# Fitting a minibinder to a restriction endonuclease S subunit

How does a small protein cover a patch of oily side chains that has charged groups along its edges? It must shield the hydrocarbon from water, yet any charge it buries needs a partner. That is the problem posed by this largely helical site on restriction endonuclease subunit S from Faecalibaculum rodentium, of which the sequence here may be one domain. All structures and binding outcomes below are computed, not measured.

The target: MEYPVRKLNELVTFRREVANCHKATIYDYISTENMLSDRGGVVEATNVPAKGKVKIFNKGDILISNIRPYFKKILKAKFDGYCSSDVLVLTPVSLSDEDYLYGVLSADTFFDYVTKTSKGTKMPRGDIDAIRNYSVPWPDHEMRTFIGEVYSTIDKKLDANKLINKNLAEFNFTGEKLREQ

The starting 70-residue minibinder: MIEIPVVVMLKKKDGKKEYYKLLLFFVNIPEDVDYEDVKKELEKEFENVVSVDLLDSHKSFGNWIDKLFS

Structure prediction before any mutation:
Amino acid sequence: MEYPVRKLNELVTFRREVANCHKATIYDYISTENMLSDRGGVVEATNVPAKGKVKIFNKGDILISNIRPYFKKILKAKFDGYCSSDVLVLTPVSLSDEDYLYGVLSADTFFDYVTKTSKGTKMPRGDIDAIRNYSVPWPDHEMRTFIGEVYSTIDKKLDANKLINKNLAEFNFTGEKLREQ
Amino acid sequence: MIEIPVVVMLKKKDGKKEYYKLLLFFVNIPEDVDYEDVKKELEKEFENVVSVDLLDSHKSFGNWIDKLFS
Repeated sequence: MEYPVRKLNELVTFRREVANCHKATIYDYISTENMLSDRGGVVEATNVPAKGKVKIFNKGDILISNIRPYFKKILKAKFDGYCSSDVLVLTPVSLSDEDYLYGVLSADTFFDYVTKTSKGTKMPRGDIDAIRNYSVPWPDHEMRTFIGEVYSTIDKKLDANKLINKNLAEFNFTGEKLREQ
Repeated sequence: MIEIPVVVMLKKKDGKKEYYKLLLFFVNIPEDVDYEDVKKELEKEFENVVSVDLLDSHKSFGNWIDKLFS
């Protein structure tokens, strides 16, 4: 399929706002360590920085680990919080395109590009100037909206499954403990 | 049975112009069924199928995006 393209730096703002690290908690801090590979999301942090500054992100921002990009650590934030300087914070210029942009940036083609243009050998880091110049497929608004709907359909389905599984596990554990006595 | 989001791409004609149509829907399938068999059955339900994609994760979504824009 043929399509126009736009550079990533036209479609998102690379946020650089910082706050004192004392504002972060293990519940709202994201680093490359607690992001999961292969678009797996995030788990609770085990610690937060003791001193210095942390970056700020808001719900809807796209967070990308900028270390070892072949791990493909990316998420669309579901809450406001703080993150390490090794996490890129991309705010969509148009809120109607945040699911579409997550989709494109979650694809292997993007991470292959970031890996090929990265700097360093033991711990490659994405080249921010190269990332800003990444060519994003930019079909018409209707198609971008449809693609975003595909994402939201998948994401809602995955959230529902997690809730059901969690509730079932907790119930069974409590009942069996009481009986073994 | 599990419920899986599916995208089907069809190739269509309107006079001289060719275009593509994307359909998003759910299928309910047995848990032990091979996804390739499901794709083959869905291909029989539509005319001029370009692709059938069963999208059960963020990873499969990213793969579908790459395929779509290849």

The binder meets the site with its strands and its second helix. Each candidate makes replacements in the running best and is compared with it.

## Val7 to Leu and Ser57 to Leu

Binder Val7, on the first strand, rests against target Val150, while Ser57, in a loop, grazes target Ile154 and Leu158. With both changed to Leu, computed binding goes down. The candidate has no reliable pose, so contacts cannot explain the loss.

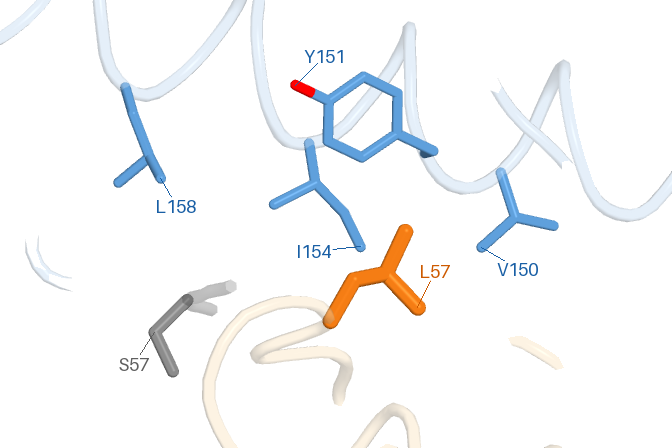
Ser57 to Leu, laid onto the earlier pose, with the old side chain in gray, the new one in orange and target Val150, Tyr151, Ile154 and Leu158 in blue. Throughout, dashed lines are the polar contacts of just the one model drawn; the text counts only contacts that most of the models share.

## Val27 to Ile and His58 to Met

Binder Val27, on the second strand, has no consistent target contact. His58, on the second helix, hydrogen-bonds to target Tyr102 and Asp155 and leans on Tyr151. The pair is favored by the calculation and becomes the running best.

Ile27 stays off the target, while Met58 lies against target Arg39, Tyr102, Tyr151, Ile154 and Asp155. A flexible, nonpolar chain may fill this space well enough to repay the lost hydrogen bonds. However, the pose also shifts, bringing binder Tyr19 and Tyr20 against the target's C-terminal tail, and neither replacement is tested alone.

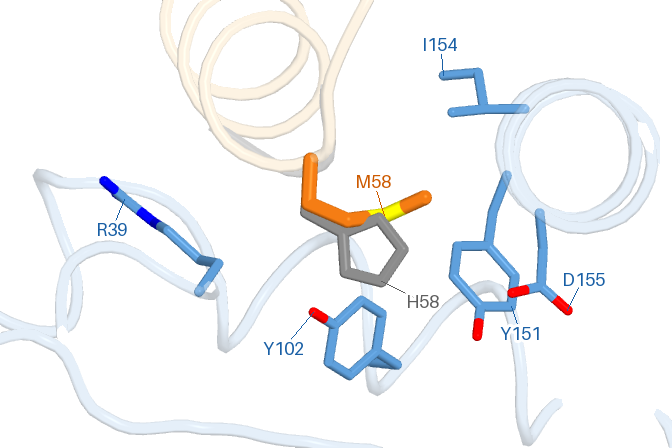
His58 to Met, with the old binder laid onto the new pose, beside target Arg39, Tyr102, Tyr151, Ile154 and Asp155.

## Gly62 to Ser and Ser70 to Ala

Binder Gly62, in the second helix, skims target Ser106 and Ala107. The terminal Ser70 brushes target Met1, Leu178 and Arg179. This candidate ranks worse.

Ser62 hydrogen-bonds to target Arg39 and the backbone of Asp108, and Ala70 only grazes Met1. The binder shifts and loses the tail contacts of Tyr19 and Tyr20, which may outweigh the new bonds. Either replacement could be responsible.

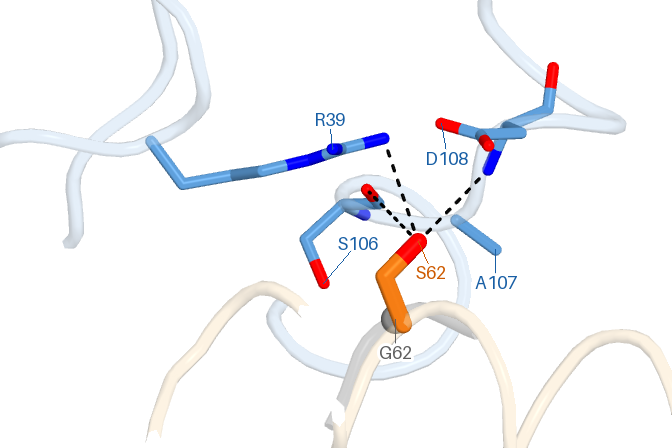
Gly62 to Ser, with target Arg39, Ser106, Ala107 and Asp108.

## Leu22 to Phe

Binder Leu22, on the second strand, contacts target Met143, Phe146, Phe171 and Phe173, and pairs its backbone with Phe171. Phe is predicted to boost binding greatly, giving a new running best.

The ring keeps Met143 and Phe146 but gives up those tail contacts. Elsewhere, binder Met58 reaches target Leu158, Phe61 reaches Tyr102 and Leu68 reaches Met1, while Pro5 and Leu24 lose contacts. A broad aromatic face probably suits the methionine and phenylalanine beside it, though the contacts alone do not explain so large a gain.

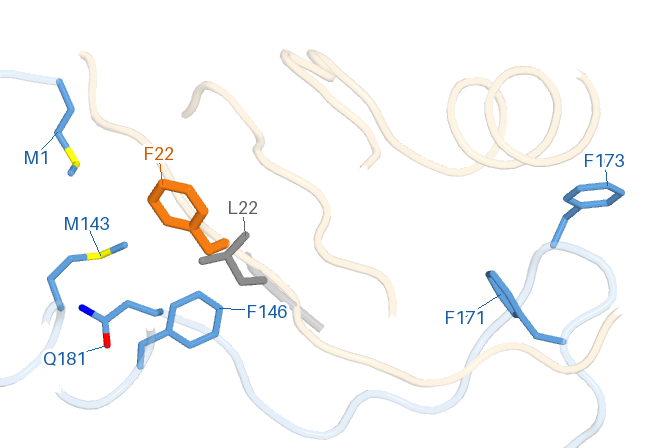
Leu22 to Phe, with target Met1, Met143, Phe146, Phe171, Phe173 and Gln181.

## Asn28 to Thr and Gly62 to Ala

Binder Asn28, on the second strand, makes no lasting target contact, and Gly62 lies just within reach of target Ser106 and Ala107. Computed binding goes up, and both replacements carry forward.

Thr28 also stays clear of the target, whereas Ala62 settles against target Arg39 and Ser106. Its methyl group plausibly fills a small gap, and alanine generally stabilizes a helix better than glycine.

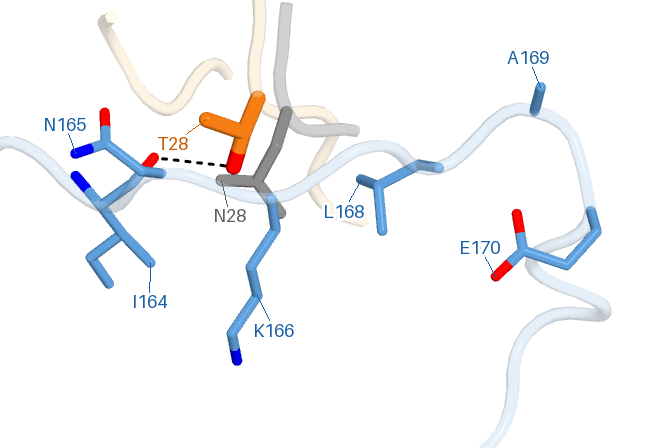
Asn28 to Thr, with target Ile164, Asn165, Lys166 and Leu168.

## Leu55 to Asp

Binder Leu55, on the third strand, sits against target Ile154. Asp is strongly disfavored by the calculation. It still touches Ile154, but now offers a carboxylate to a hydrocarbon. The likely cost is stripping water from a charge that gets no partner in return.

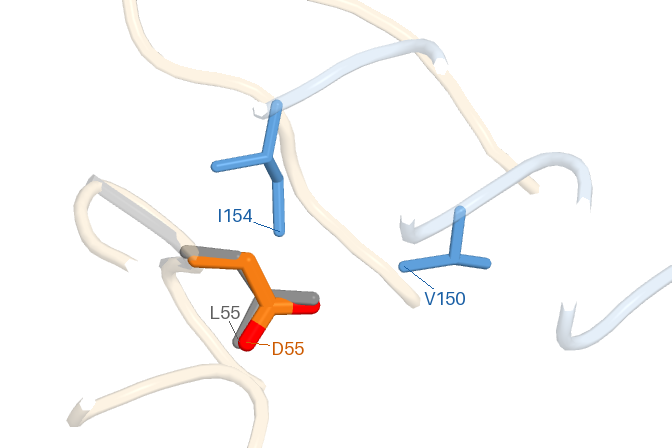
Leu55 to Asp, with target Val150 and Ile154.

## Glu3 to Asp and Phe69 to Ile

Binder Glu3, on the first strand, lies along target Lys157 and forms a salt bridge with it. Phe69, ending the second helix, nestles among target Met1, Tyr3, Tyr100, Val104, Pro137, Pro139 and Ile147, and its backbone hydrogen-bonds to Tyr3. Together the replacements are predicted to diminish binding.

Asp3 keeps the salt bridge but not the packing, and Ile69 retains only Pro137. The pose shifts, breaking a salt bridge between binder Lys21 and target Glu180. An underfilled pocket at position 69 is a plausible cause, although Asp3 may contribute.

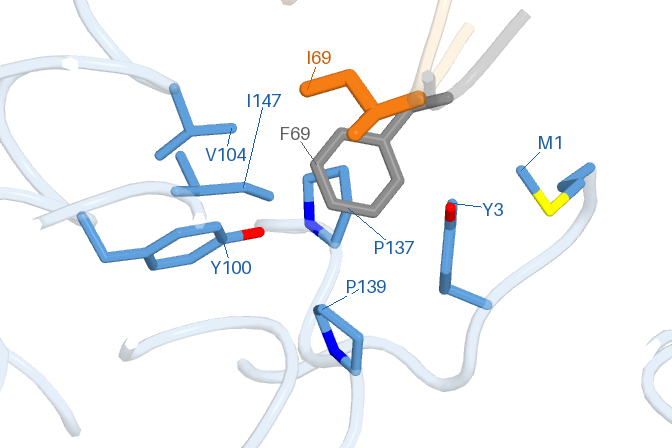
Phe69 to Ile, with target Met1, Tyr3, Tyr100, Val104, Pro137, Pro139 and Ile147.

## Leu55 to Glu and Leu68 to Phe

Binder Leu55 covers target Ile154, and Leu68, on the second helix, touches target Met1, Met143 and Ile147. The candidate ranks far worse.

Glu55 remains against Ile154, and Phe68 loses Met1. In the shifted pose, binder Phe22 also leaves target Met143. As with Asp55, a charge on a nonpolar surface is a likely liability, but the two replacements share this result.

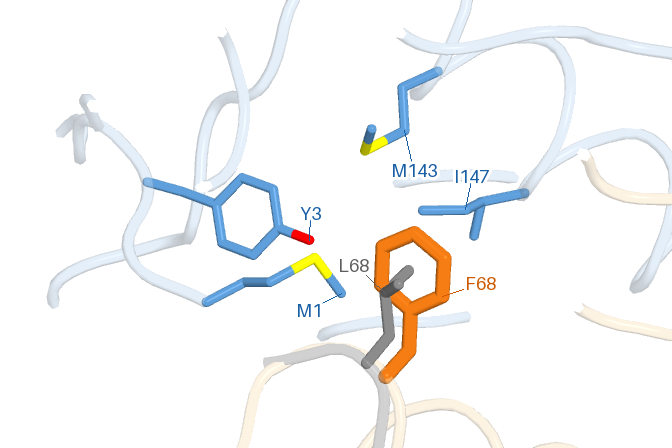
Leu68 to Phe, with target Met1, Tyr3, Met143 and Ile147.

## Phe22 to Asp and Glu45 to Leu

In the running best, binder Phe22 contacts target Met143, Phe146 and Gln181, pairing its backbone with Gln181. Glu45, on the first helix, has no regular target partner. Computed binding goes down sharply.

Asp22 keeps only Phe146, Leu45 stays away from the target, and the pose moves. Trading a large ring for a small charged group on an oily patch probably does the damage, though Leu45 is not tested separately.

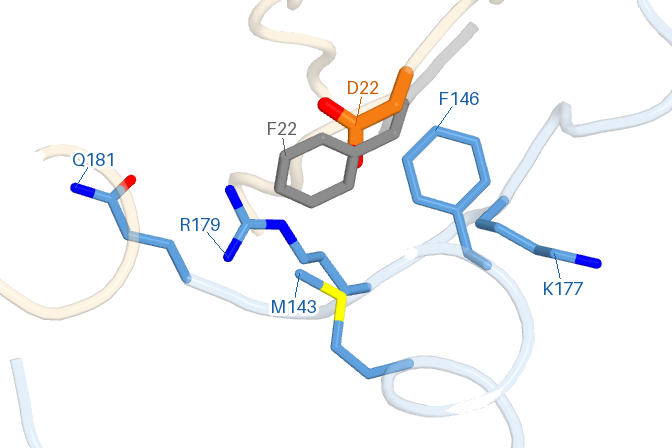
Phe22 to Asp, with target Met143, Phe146, Lys177, Arg179 and Gln181.

## Thr28 to Asp

Binder Thr28 has no persistent contact with the target. Asp is predicted to be neutral, and Thr stays. The new side chain finds no partner either. The pose shifts and binder Lys21 loses target Glu180, suggesting that this salt bridge matters little.

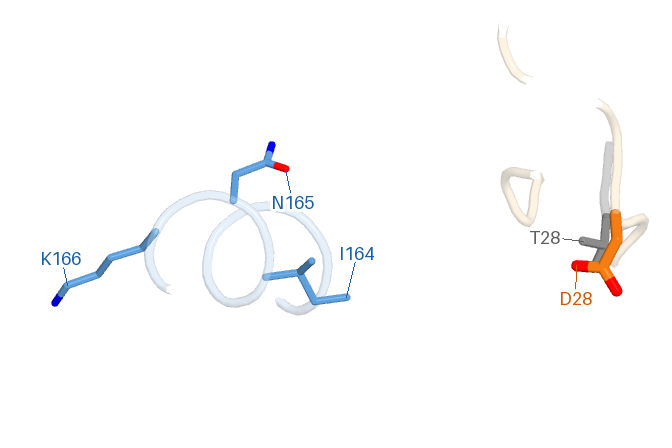
Thr28 to Asp, with target Ile164, Asn165 and Lys166.

## Tyr20 to Phe

Binder Tyr20, on the second strand, now only brushes target Gln181. The Phe candidate ranks about the same and is not carried forward. Phe20 has no consistent target contact, so the hydroxyl appears to add little here.

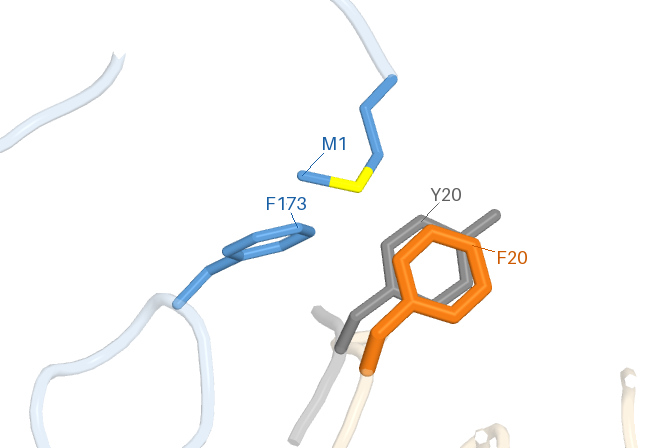
Tyr20 to Phe, with target Met1 and Phe173.

## Ser57 to Phe and Phe69 to Asn

Binder Ser57 grazes target Ile154 and Leu158, while Phe69 fills the pocket lined by target Tyr3, Tyr100 and their neighbors. The combination is predicted to be highly deleterious.

No dependable pose emerges, so there are no new contacts to read. A small polar amide would be a poor substitute for a ring in that pocket, but Phe57 could also play a part.

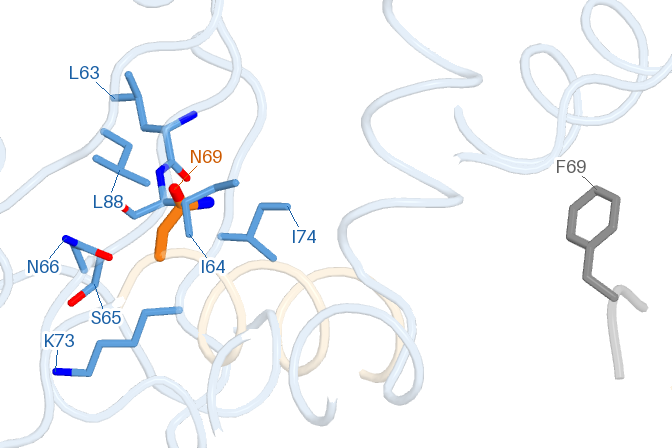
Phe69 to Asn, laid onto the earlier pose, with target Leu63, Ile64, Ser65, Asn66, Lys73, Ile74 and Leu88.

## Glu31 to Ala

Binder Glu31 sits in a loop without steady target contact. Computed binding is essentially unchanged with Ala, and the running best stands. Ala31 makes no regular contact either, consistent with a position outside the interface.

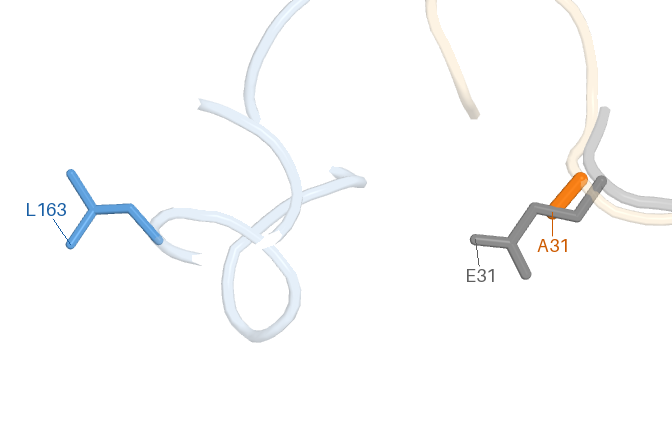
Glu31 to Ala, with target Leu163.

## Leu68 to Phe

Binder Leu68, which lies against target Met1, Met143 and Ile147, is now replaced alone. The calculation disfavors Phe.

The ring keeps Met143 and Ile147 but loses Met1, and binder Ile65 parts from target Val104. A rigid ring seems to fit here less well than branched leucine. The drop is smaller than when Glu55 accompanies it, suggesting that the charge carries its own cost.

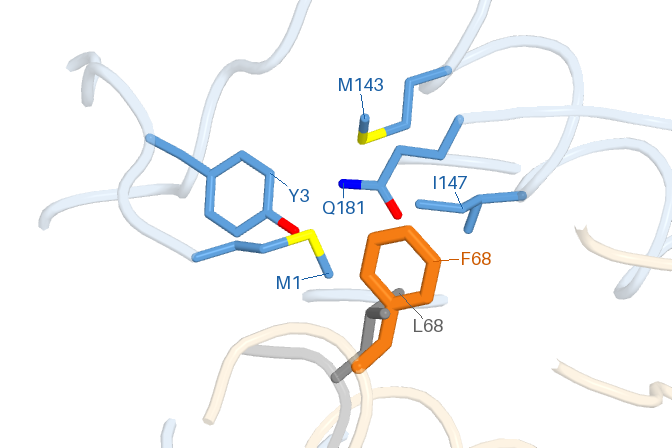
Leu68 to Phe, with target Met1, Tyr3, Met143, Ile147 and Gln181.

## Ser57 to Phe and Ala62 to Phe

Binder Ser57 lightly touches target Ile154 and Leu158, and Ala62 rests on target Arg39 and Ser106. With Phe at both positions, the design ranks worse.

Phe57 merely grazes Ile154. Phe62 adds target Tyr102, but the pose shifts, and binder Phe61 loses Tyr102 while Ile65 loses Gly103. The ring at 62 may crowd its neighbors off the target, though its effect is not isolated. This milder drop also points to Asn69 as a contributor to the earlier large one.

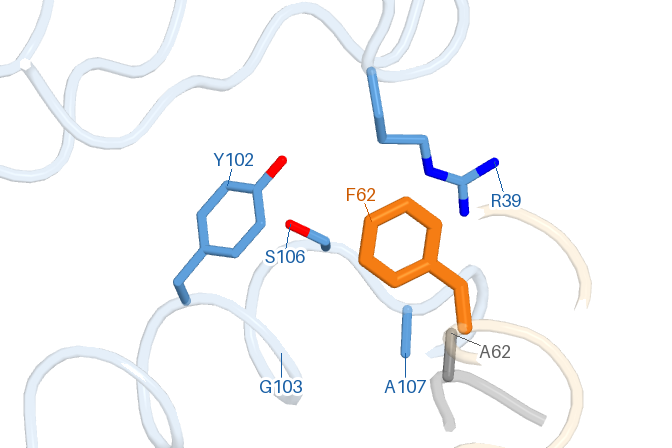
Ala62 to Phe, with target Arg39, Tyr102, Gly103, Ser106 and Ala107.

## Thr28 to Asn

This replacement returns binder Thr28, which has no stable target contact, to its starting identity. It is predicted to be neutral, so Thr remains. The pose shifts, but Asn28 gains no partner. Since undoing Thr28 costs nothing evident, Ala62 probably accounts for the gain the two made together.

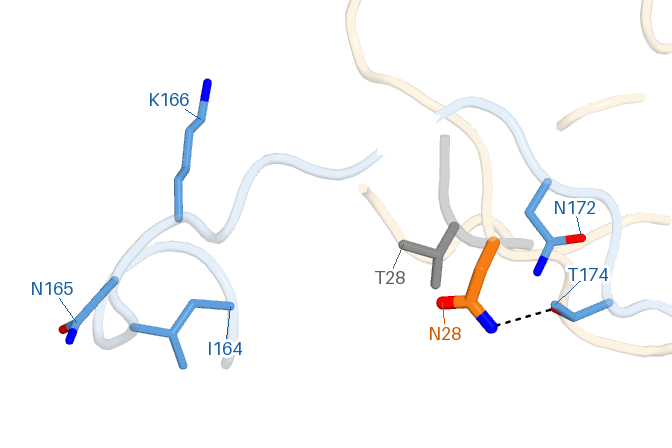
Thr28 to Asn, with target Ile164, Asn165, Lys166, Asn172 and Thr174.

## The final design

The overall best carries Leu22 to Phe, Val27 to Ile, Asn28 to Thr, His58 to Met and Gly62 to Ala. Its computed binding is far better than the starting design's, and its interface is predicted with confidence.

Its sequence: MIEIPVVVMLKKKDGKKEYYKFLLFFITIPEDVDYEDVKKELEKEFENVVSVDLLDSMKSFANWIDKLFS

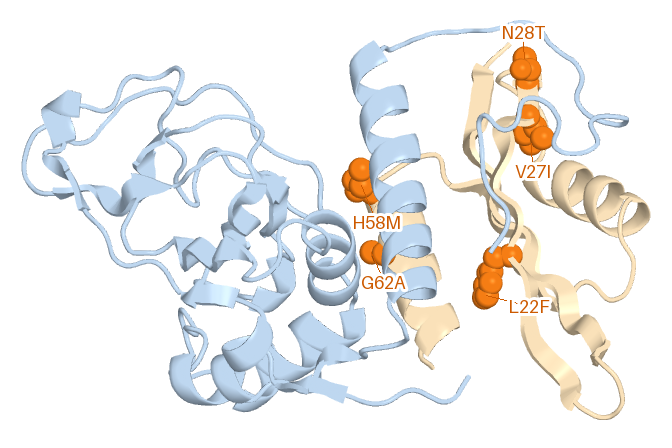
The whole final complex, with the target in pale blue, the binder in pale orange and side chains that differ from the start as orange spheres.

## What this target wants

The predictions favor nonpolar coverage, sized to each spot. The clearest preferences are binder Phe22 against target Met143 and Phe146, Leu55 against Ile154, and Leu over Phe at 68. Paired replacements also support a flexible Met at 58, a small Ala at 62 and an aromatic ring at 69, in the pocket by target Tyr3 and Tyr100.

Binder Phe61, Trp64 and Ile65 complete the helical face, while Pro5, Val7, Leu24 and Phe26 lie along the target helix bearing Val150 and Thr153. At the rim, binder Glu3 pairs with target Lys157, Lys59 with Asp38, and Asp66 hydrogen-bonds to Thr109. None of these is tested alone.

The calculations argue against acidic side chains at binder position 55 and probably 22, and, less directly, against shrinking 69 or adding bulk at 57 and 62. The replacements tried at 20, 28 and 31 make little predicted difference.